Scientist: The target is a bacterial DUF86 domain-containing protein.

Target sequence: MKDYKIFLRHILTEAEVLERNSVNLRYDDFINNEILCRAFIRSLEIIGEAVKNIPDNIKEKYSDVEWKKLAGMRDKLIHHYFGIDYEMIWDAINRKIPQLKIQVERMIEKES

Starting minibinder sequence: SLSEFLAKVDEAWDKEDEIMDAVANGELDEEEAEKKAQELAKEMVEIINEYIEENGDDDSSDDEALKILLYIFASPLAQLVYNS

Modelled complex:
């Protein structure tokens, strides 16, 4: 089994970036900055791809993490017919990502 | 232009994905990945600097977003080559 811990670090790093750069960010400023939106989407994509590389036995051990939703996040955030789902991105950044950061920090500590 | 910039950023991210996939599949070792990552990081810095030069410094919100882009780009590759 390959060392999946590098993928946990990818997740943590991107979660920290999203959290740090969303502090005091207003929704209106977010949706009107195309570069920022694209950057946040990229961070979420990196998280989703890293999750796909986490072994199933590890995902079962930490089942409080929404692994399937995280893995499929990119496809849900970008709609071919409606464009970017800003509300879903905003919700992920402000609610799901801070929780994920804490969860992954705990995983890295326990699996070290 | 913004659209040209984003296209170059997307292309660089595609190359990043290729490096990450090759490492995950065992097609690249750590030394090969580091060399490719360093070359790609230089490319991304050049893309960002070119955009800054073309658009000046009239919009500080773009400057902050550009810093985030560079940081996001660098972090997966940095984690990969400094694997521990």
């Amino acid at each position: 089994m390959k060392d999946y811990k590098i993928f946990l670090r990818h997740i943590l790093t991107e979660a920290e970036v999203l959290e740090r750069n969303s502090v005091n960010l207003r929704y209106d400023d977010f949706i009107n900055n195309e570069i920022l939106c694209r950057a946040f989407i990229r961070s979420l994509e990196i998280i989703g791809e890293a999750v796909k590389n986490i072994p199933d036995n590890i995902k079962e051990k930490y089942s409080d993490v929404e692994w399937k939703k995280l893995a499929g996040m990119r496809d849900k955030l970008i709609h071919h017919y409606f464009g970017i789902d800003y509300e879903m991105i905003w919700d992920a950044i402000n609610r799901k990502i801070p929780q994920l950061k804490i969860q992954v920090e705990r995983m890295i500590e326990k699996e070290s | 232009s913004l659209s040209e910039f984003l296209a170059k950023v997307d292309e660089a991210w595609d190359k990043e994905d290729e490096i990450m996939d090759a490492v995950a599949n065992g097609e690249l070792d750590e030394e090969e990945a580091e060399k490719k990552a360093q070359e790609l990081a230089k490319e991304m810095v050049e893309i960002i600097n070119e955009y800054i030069e073309e658009n000046g410094d009239d919009d500080s919100s773009d400057d902050e977003a550009l810093k985030i882009l560079l940081y996001i780009f660098a972090s997966p590759l940095a984690q990969l080559v400094y694997n521990s």

Colleague: All the structures and binding outcomes we discuss are computed predictions, not measurements.

Scientist: Is binding gained or reduced with the binder replacements L2→F and L66→Y?

Colleague: Reduced, in the prediction. In helix 1, F2 lies against target E34 and I35 just as leucine does. In helix 3, Y66 loses leucine's contact with target I35, and neighbouring binder A65 loses it too. Poorer cover of that hydrophobic side chain may be the cost.

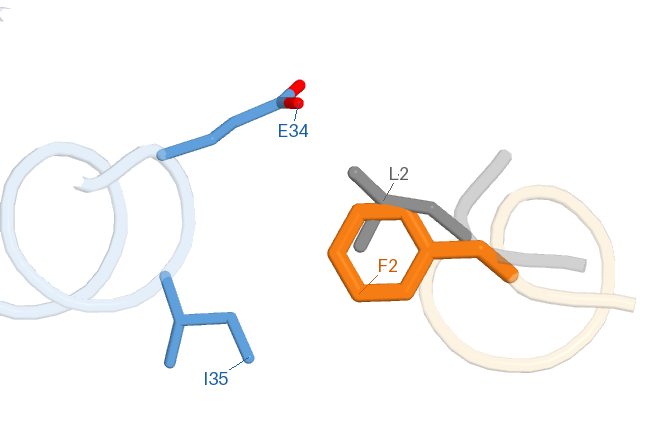
L2→F beside target E34 and I35, with the old side chain gray, the new one orange and target residues blue. In every panel, a dashed line is a polar contact in that particular model; the text goes by what most predictions agree on, which may be fewer bonds.

Scientist: In which direction do W13→D and D62→Y shift affinity?

Colleague: Sharply downward, as modelled. In the parent, still the starting design, W13 rests on target R38 and R42, while D62 only grazes target N33 and I35. This candidate cannot be placed reliably, so there are no new contacts to explain the drop.

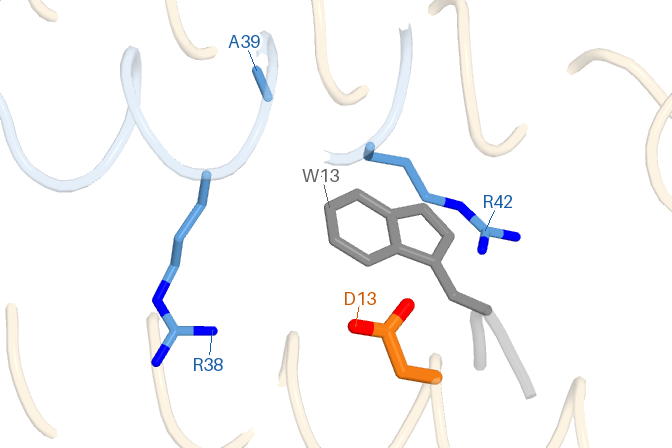
W13→D with target R38, A39 and R42.

Scientist: What happens when the binder carries L6→F and Q79→V?

Colleague: Predicted binding improves, and this becomes the parent. F6 keeps leucine's contacts with target E34 and R38 and also reaches I35. V79 stays against target R9 and H10, trading glutamine's hydrogen bond to T13 for packing. Better nonpolar contact may outweigh the lost salt bridge from binder D10 to target R38, though neither replacement can be credited alone.

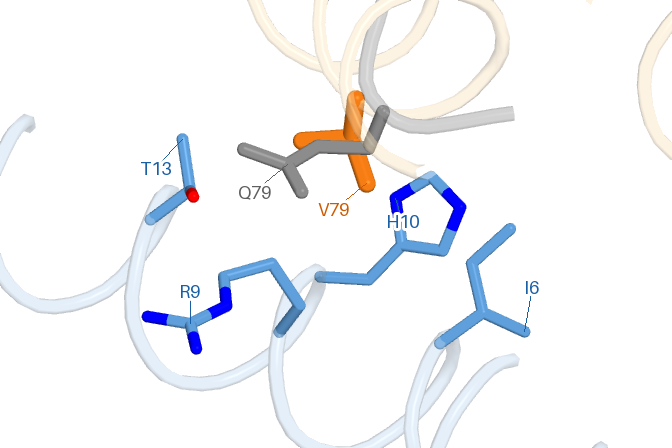
Q79→V with target I6, R9, H10 and T13.

Scientist: How do W13→N and L69→M alter the interaction?

Colleague: They leave the modelled interaction about the same, so the parent stays. N13 gives up tryptophan's contact with target R38 but hydrogen-bonds to R42, while M69 touches target I35 as well as A39. Polar bonding may make up for the missing ring.

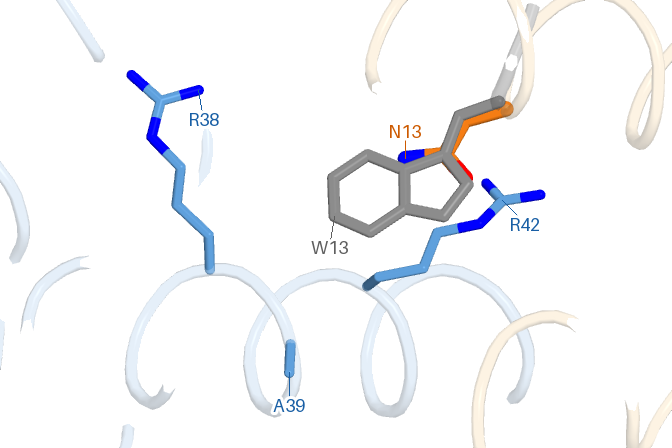
W13→N with target R38, A39 and R42.

Scientist: How would you rate E16→V with L69→Y?

Colleague: Harmful, the prediction says. Valine cannot form the salt bridge that binder E16 makes with target R42. Y69 extends from target A39 to I35 and R38, but binder Y71 comes away from target V17 and R20. Either the missing charge or the bulkier ring could be responsible.

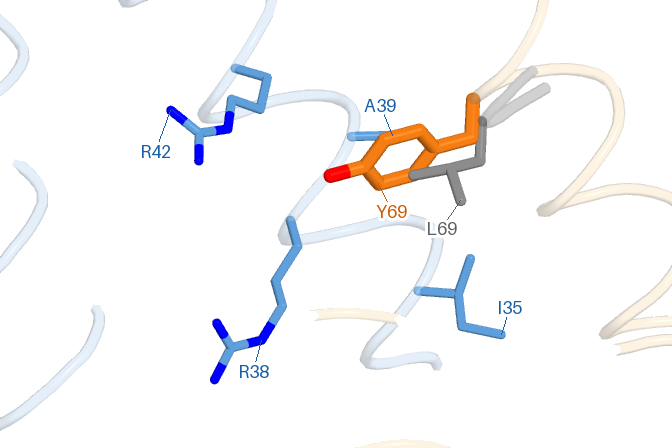
L69→Y with target I35, R38, A39 and R42.

Scientist: Is binding gained or reduced with I68→V and L69→F?

Colleague: Neither; it is predicted to be about unchanged, and the parent stays. The shorter V68 keeps target N21 but loses L36, while F69 adds target I35 to A39. This stretch of helix 3 seems to tolerate some reshaping of its hydrophobic side chains.

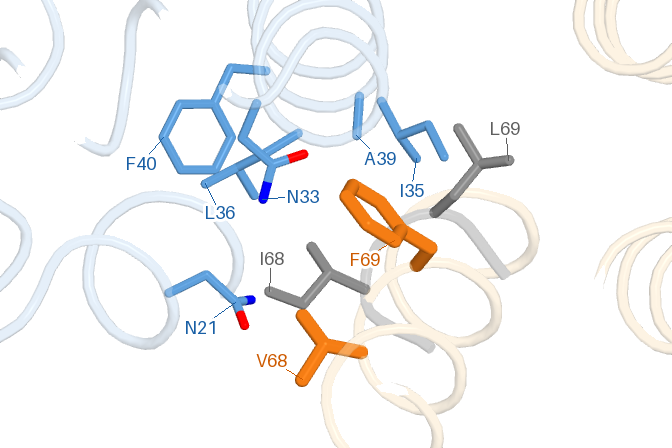
I68→V and L69→F with target N21, I35, L36 and A39.

Scientist: Which way do M20→Q and A65→I move affinity?

Colleague: Downward; computed affinity drops. Binder position 20 is marginal to the interface with either residue. Binder A65 sits against target I35 and L36, whereas I65 finds no lasting contact, and the binder shifts, loosening its L66, I68 and L69. Isoleucine may be too large for that spot.

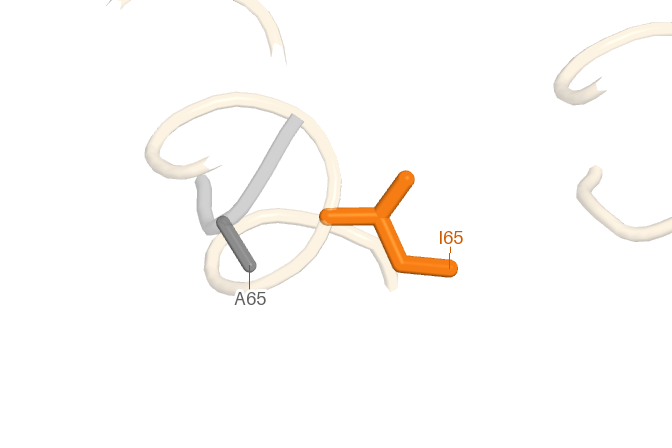
A65→I with the old binder laid onto the new pose and no target residue near enough to draw.

Scientist: What happens to binding with F6→G, Y71→M and L80→Q?

Colleague: It is expected to deteriorate. G6 offers only a backbone hydrogen bond to target R38, where the ring covers E34, I35 and R38. M71 loses tyrosine's contact with target V17 and hydrogen bond to R20, and Q80 loses a faint touch on target I6 and H10. The cost may be spread across these sites.

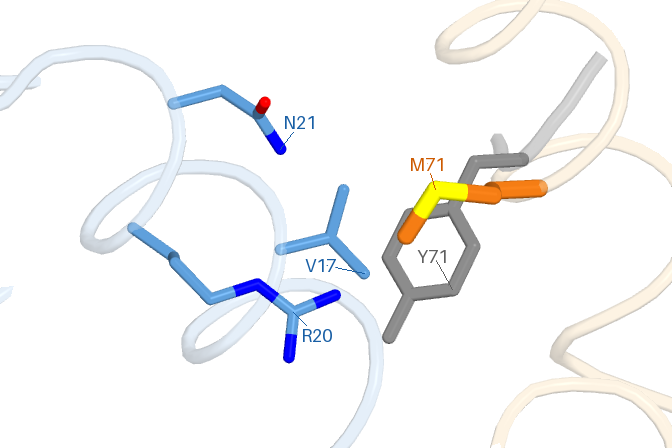
Y71→M with target V17, R20 and N21.

Scientist: How do Y51→R and P76→E change the interaction?

Colleague: It is diminished in the model. E76 keeps proline's contact with target I46 and adds a salt bridge to R42. However, R51 in helix 2 leaves target I35, and binder I68, Y71 and I72 all lose contacts. An extra charge pair apparently does not repay those losses.

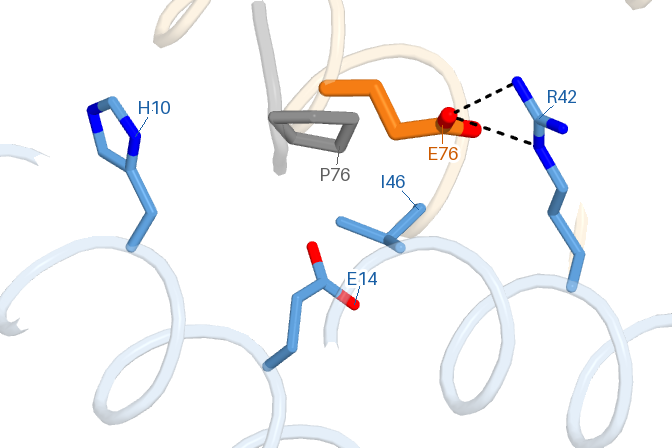
P76→E with target H10, E14, R42 and I46.

Scientist: Rate W13→N together with I68→V.

Colleague: Neutral, by prediction, so neither is carried forward here. N13 again hydrogen-bonds to target R42 while giving up R38, and V68 reaches target N21 and L36 as isoleucine does. The smaller side chains seem to do comparable work.

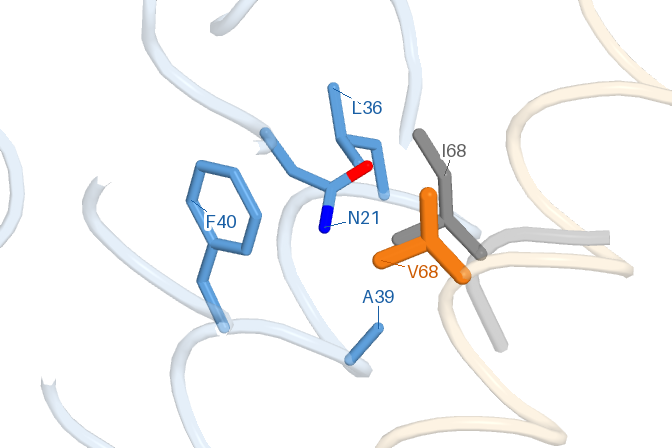
I68→V with target N21, L36, A39 and F40.

Scientist: Is binding gained or reduced with D10→S, D17→I and Y71→F?

Colleague: Greatly reduced, as computed, with no dependable arrangement of the complex. In the parent, D10 only brushes target R38, but D17 forms a salt bridge with target R42 and Y71 hydrogen-bonds to target R20. Isoleucine lacks the charge and phenylalanine the hydroxyl, which may matter, but their effects cannot be separated.

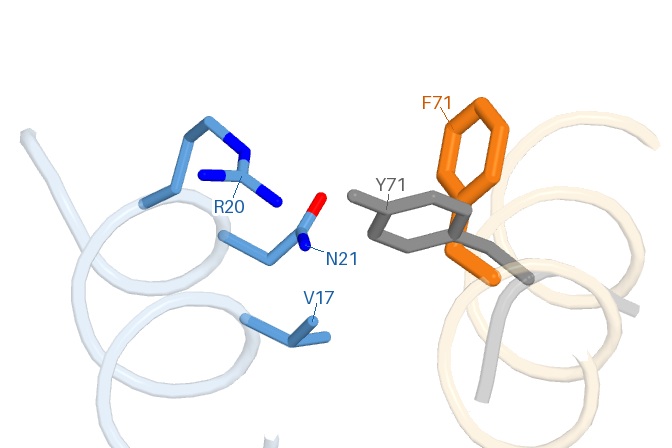
Y71→F with target V17, R20 and N21.

Scientist: In which direction do Y71→E and I72→V shift affinity?

Colleague: Upward; predicted affinity rises, making this the new parent. E71 still lies on target V17, replaces the hydrogen bond to R20 with a salt bridge, and hydrogen-bonds to N21. V72 keeps target A39, R42 and S43 while releasing V17 and F40. Pairing an acid with the arginine is a plausible source of the gain, although the replacements are not tested apart.

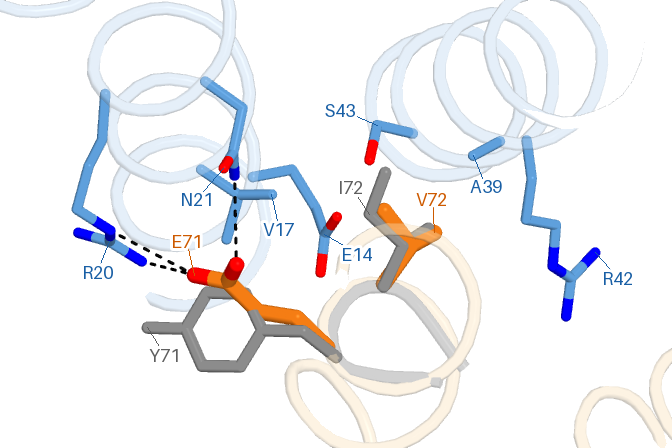
Y71→E and I72→V with target V17, R20, N21, A39, R42 and S43.

Scientist: What happens when the binder carries V79→M and N83→S?

Colleague: Modelled binding deteriorates. M79 touches target R9, H10 and T13, as valine does. In the terminal loop, S83 meets target I6, whereas asparagine skims R9. Binder L80 loses target H10, but the contacts offer no clear explanation.

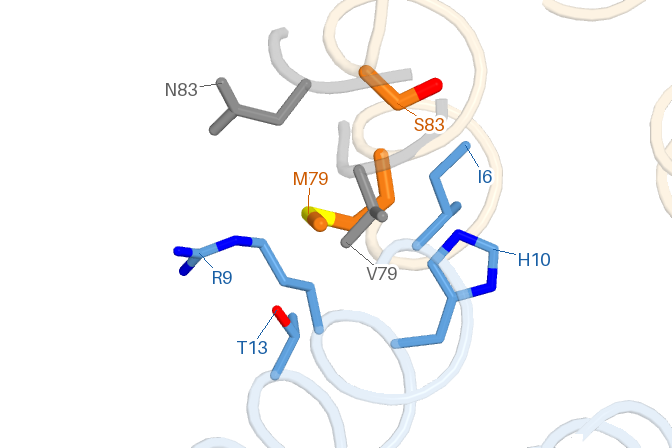
V79→M and N83→S with target I6, R9, H10 and T13.

Scientist: How do A24→T, I68→S and L69→Q alter the interaction?

Colleague: It is predicted to be greatly diminished, and the binder changes position. T24 scarcely reaches target F7, where alanine rests. S68 loses target N21 and L36, while Q69 keeps target I35 but trades A39 for a hydrogen bond to N33. Polar side chains probably suit these largely hydrophobic surfaces poorly.

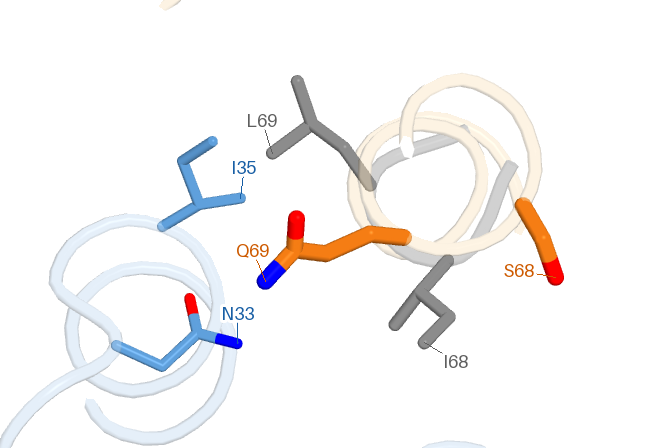
I68→S and L69→Q with target N33 and I35, the old binder laid onto the new pose.

Scientist: How do you rate E16→R with A24→G?

Colleague: Harmful, according to the model. R16 touches target I46 instead of pairing with R42. Binder D17 also loses its bridge to that arginine, though binder D10 gains one. G24 lacks the methyl group that meets target F7. Charge repulsion and lost packing could both contribute.

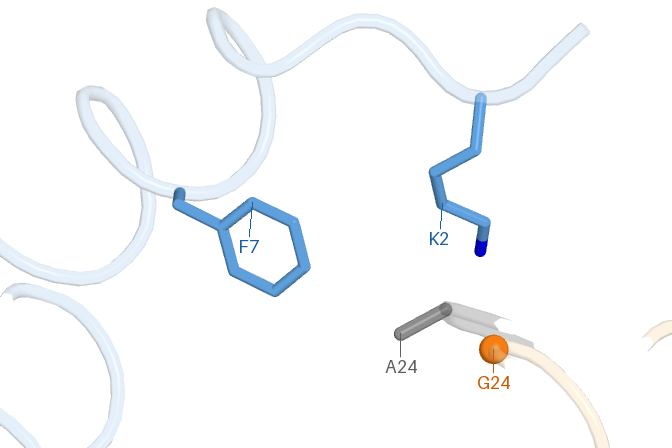
A24→G with target K2 and F7.

Scientist: Is binding gained or reduced with F6→Y and D17→F?

Colleague: Reduced, in the prediction. Y6 preserves the contacts with target E34, I35 and R38. F17 exchanges the salt bridge to target R42 for packing against E45, I46 and E49. That lost bridge is the likelier cause, though the candidate does not isolate it.

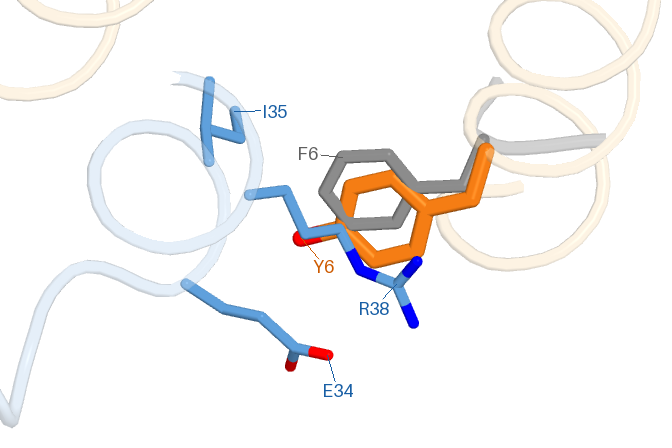
F6→Y with target E34, I35 and R38.

Scientist: Which way does affinity go with E16→W, L69→I and P76→T?

Colleague: Steeply downward, as computed. W16 forfeits the salt bridge to target R42, and I69 hardly reaches leucine's partners, target I35 and A39. T76 leaves target I46 to hydrogen-bond with H10, and binder V72 loses target A39 and R42. Charge pairing and central packing seem to suffer together.

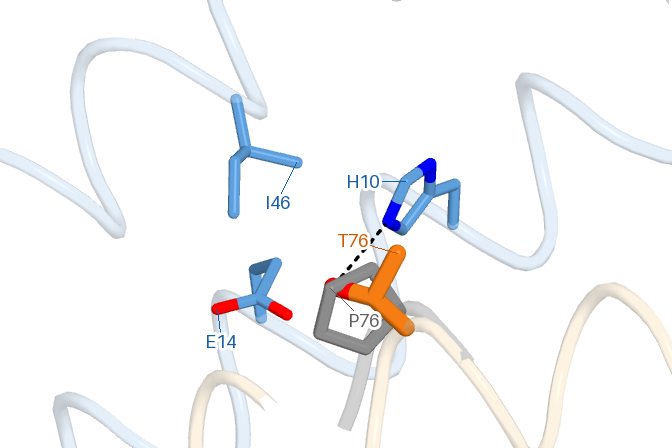
P76→T with target H10, E14 and I46.

Scientist: What happens to binding with F6→W and E71→W?

Colleague: It is expected to stay about level, so the parent is kept. W6 covers target E34, I35 and R38 like phenylalanine. W71 lies across target V17, R20 and N21 without glutamate's salt bridge or hydrogen bond. Broad ring contact may substitute for those bonds.

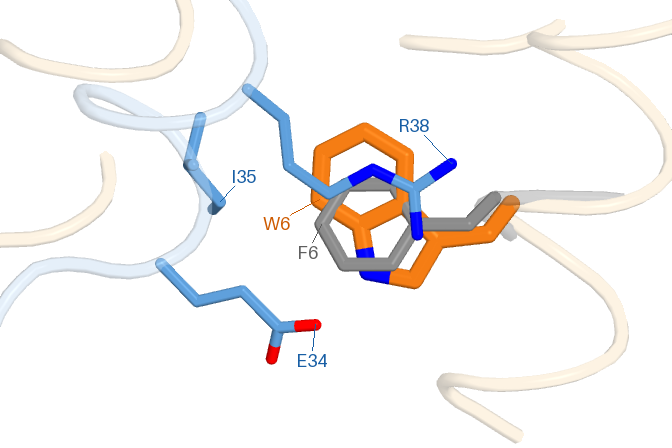
F6→W with target E34, I35 and R38.

Scientist: How do W13→N, I68→V and S75→A alter the interaction?

Colleague: The predicted interaction is enhanced, and this candidate becomes the parent. N13 adds hydrogen bonding to the contact with target R42, and V68 reaches target F40 as well as N21 and L36. A75 gives up serine's hydrogen bond to target E14 and only grazes T13, E14 and V17. Because W13→N with I68→V is neutral on an earlier parent, S75→A may make the difference, perhaps because alanine favors a helix. The parents differ, though, so that remains an inference.

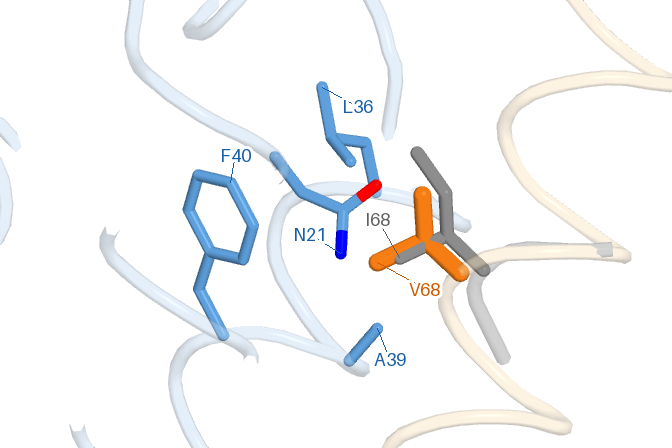
I68→V with target N21, L36, A39 and F40.

Scientist: Which design comes out best overall?

Colleague: That last candidate, which carries L6→F, W13→N, I68→V, Y71→E, I72→V, S75→A and Q79→V. It is predicted to bind far better than the start, with a confidently modelled interface.

Final sequence: SLSEFFAKVDEANDKEDEIMDAVANGELDEEEAEKKAQELAKEMVEIINEYIEENGDDDSSDDEALKVLLEVFAAPLAVLVYNS

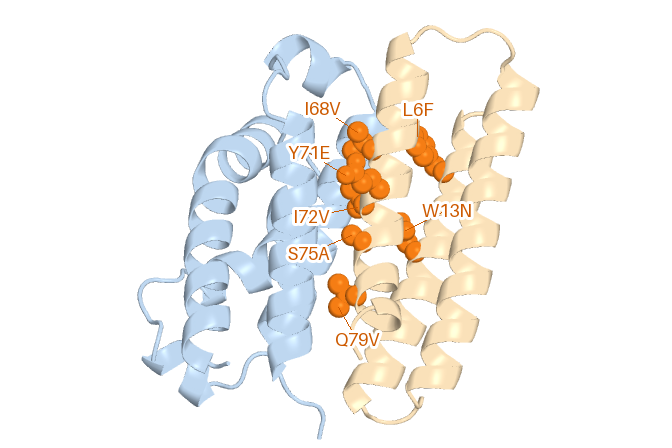
The whole final complex, with the target pale blue, the binder pale orange and side chains that differ from the start as orange spheres.

Scientist: What does this target want from a binder?

Colleague: The predictions favor hydrophobic cover around target I35, L36 and A39. On the binder, that means an aromatic ring at 6, tyrosine at 51, a small alanine at 65, leucine at 66 and compact nonpolar residues at 68 and 72. Leucine serves at 69, where methionine and phenylalanine also appear tolerated. Binder A24, P76 and V79 extend the packing to target F7, I46 and the surface around H10, respectively.

They also favor partners for the target's arginines: acidic binder E16 and D17 and hydrogen-bonding N13 around target R42, and binder E71 beside target R20 and N21. Alanine suffices at binder 75.

Since the replacements come in groups, the warnings are tentative. The predictions argue against removing the binder's acids at 16 or 17, putting glycine at 6 or 24, enlarging 65 or 66, making 68 and 69 polar, or gaining a new polar bond at the expense of the hydrophobic center.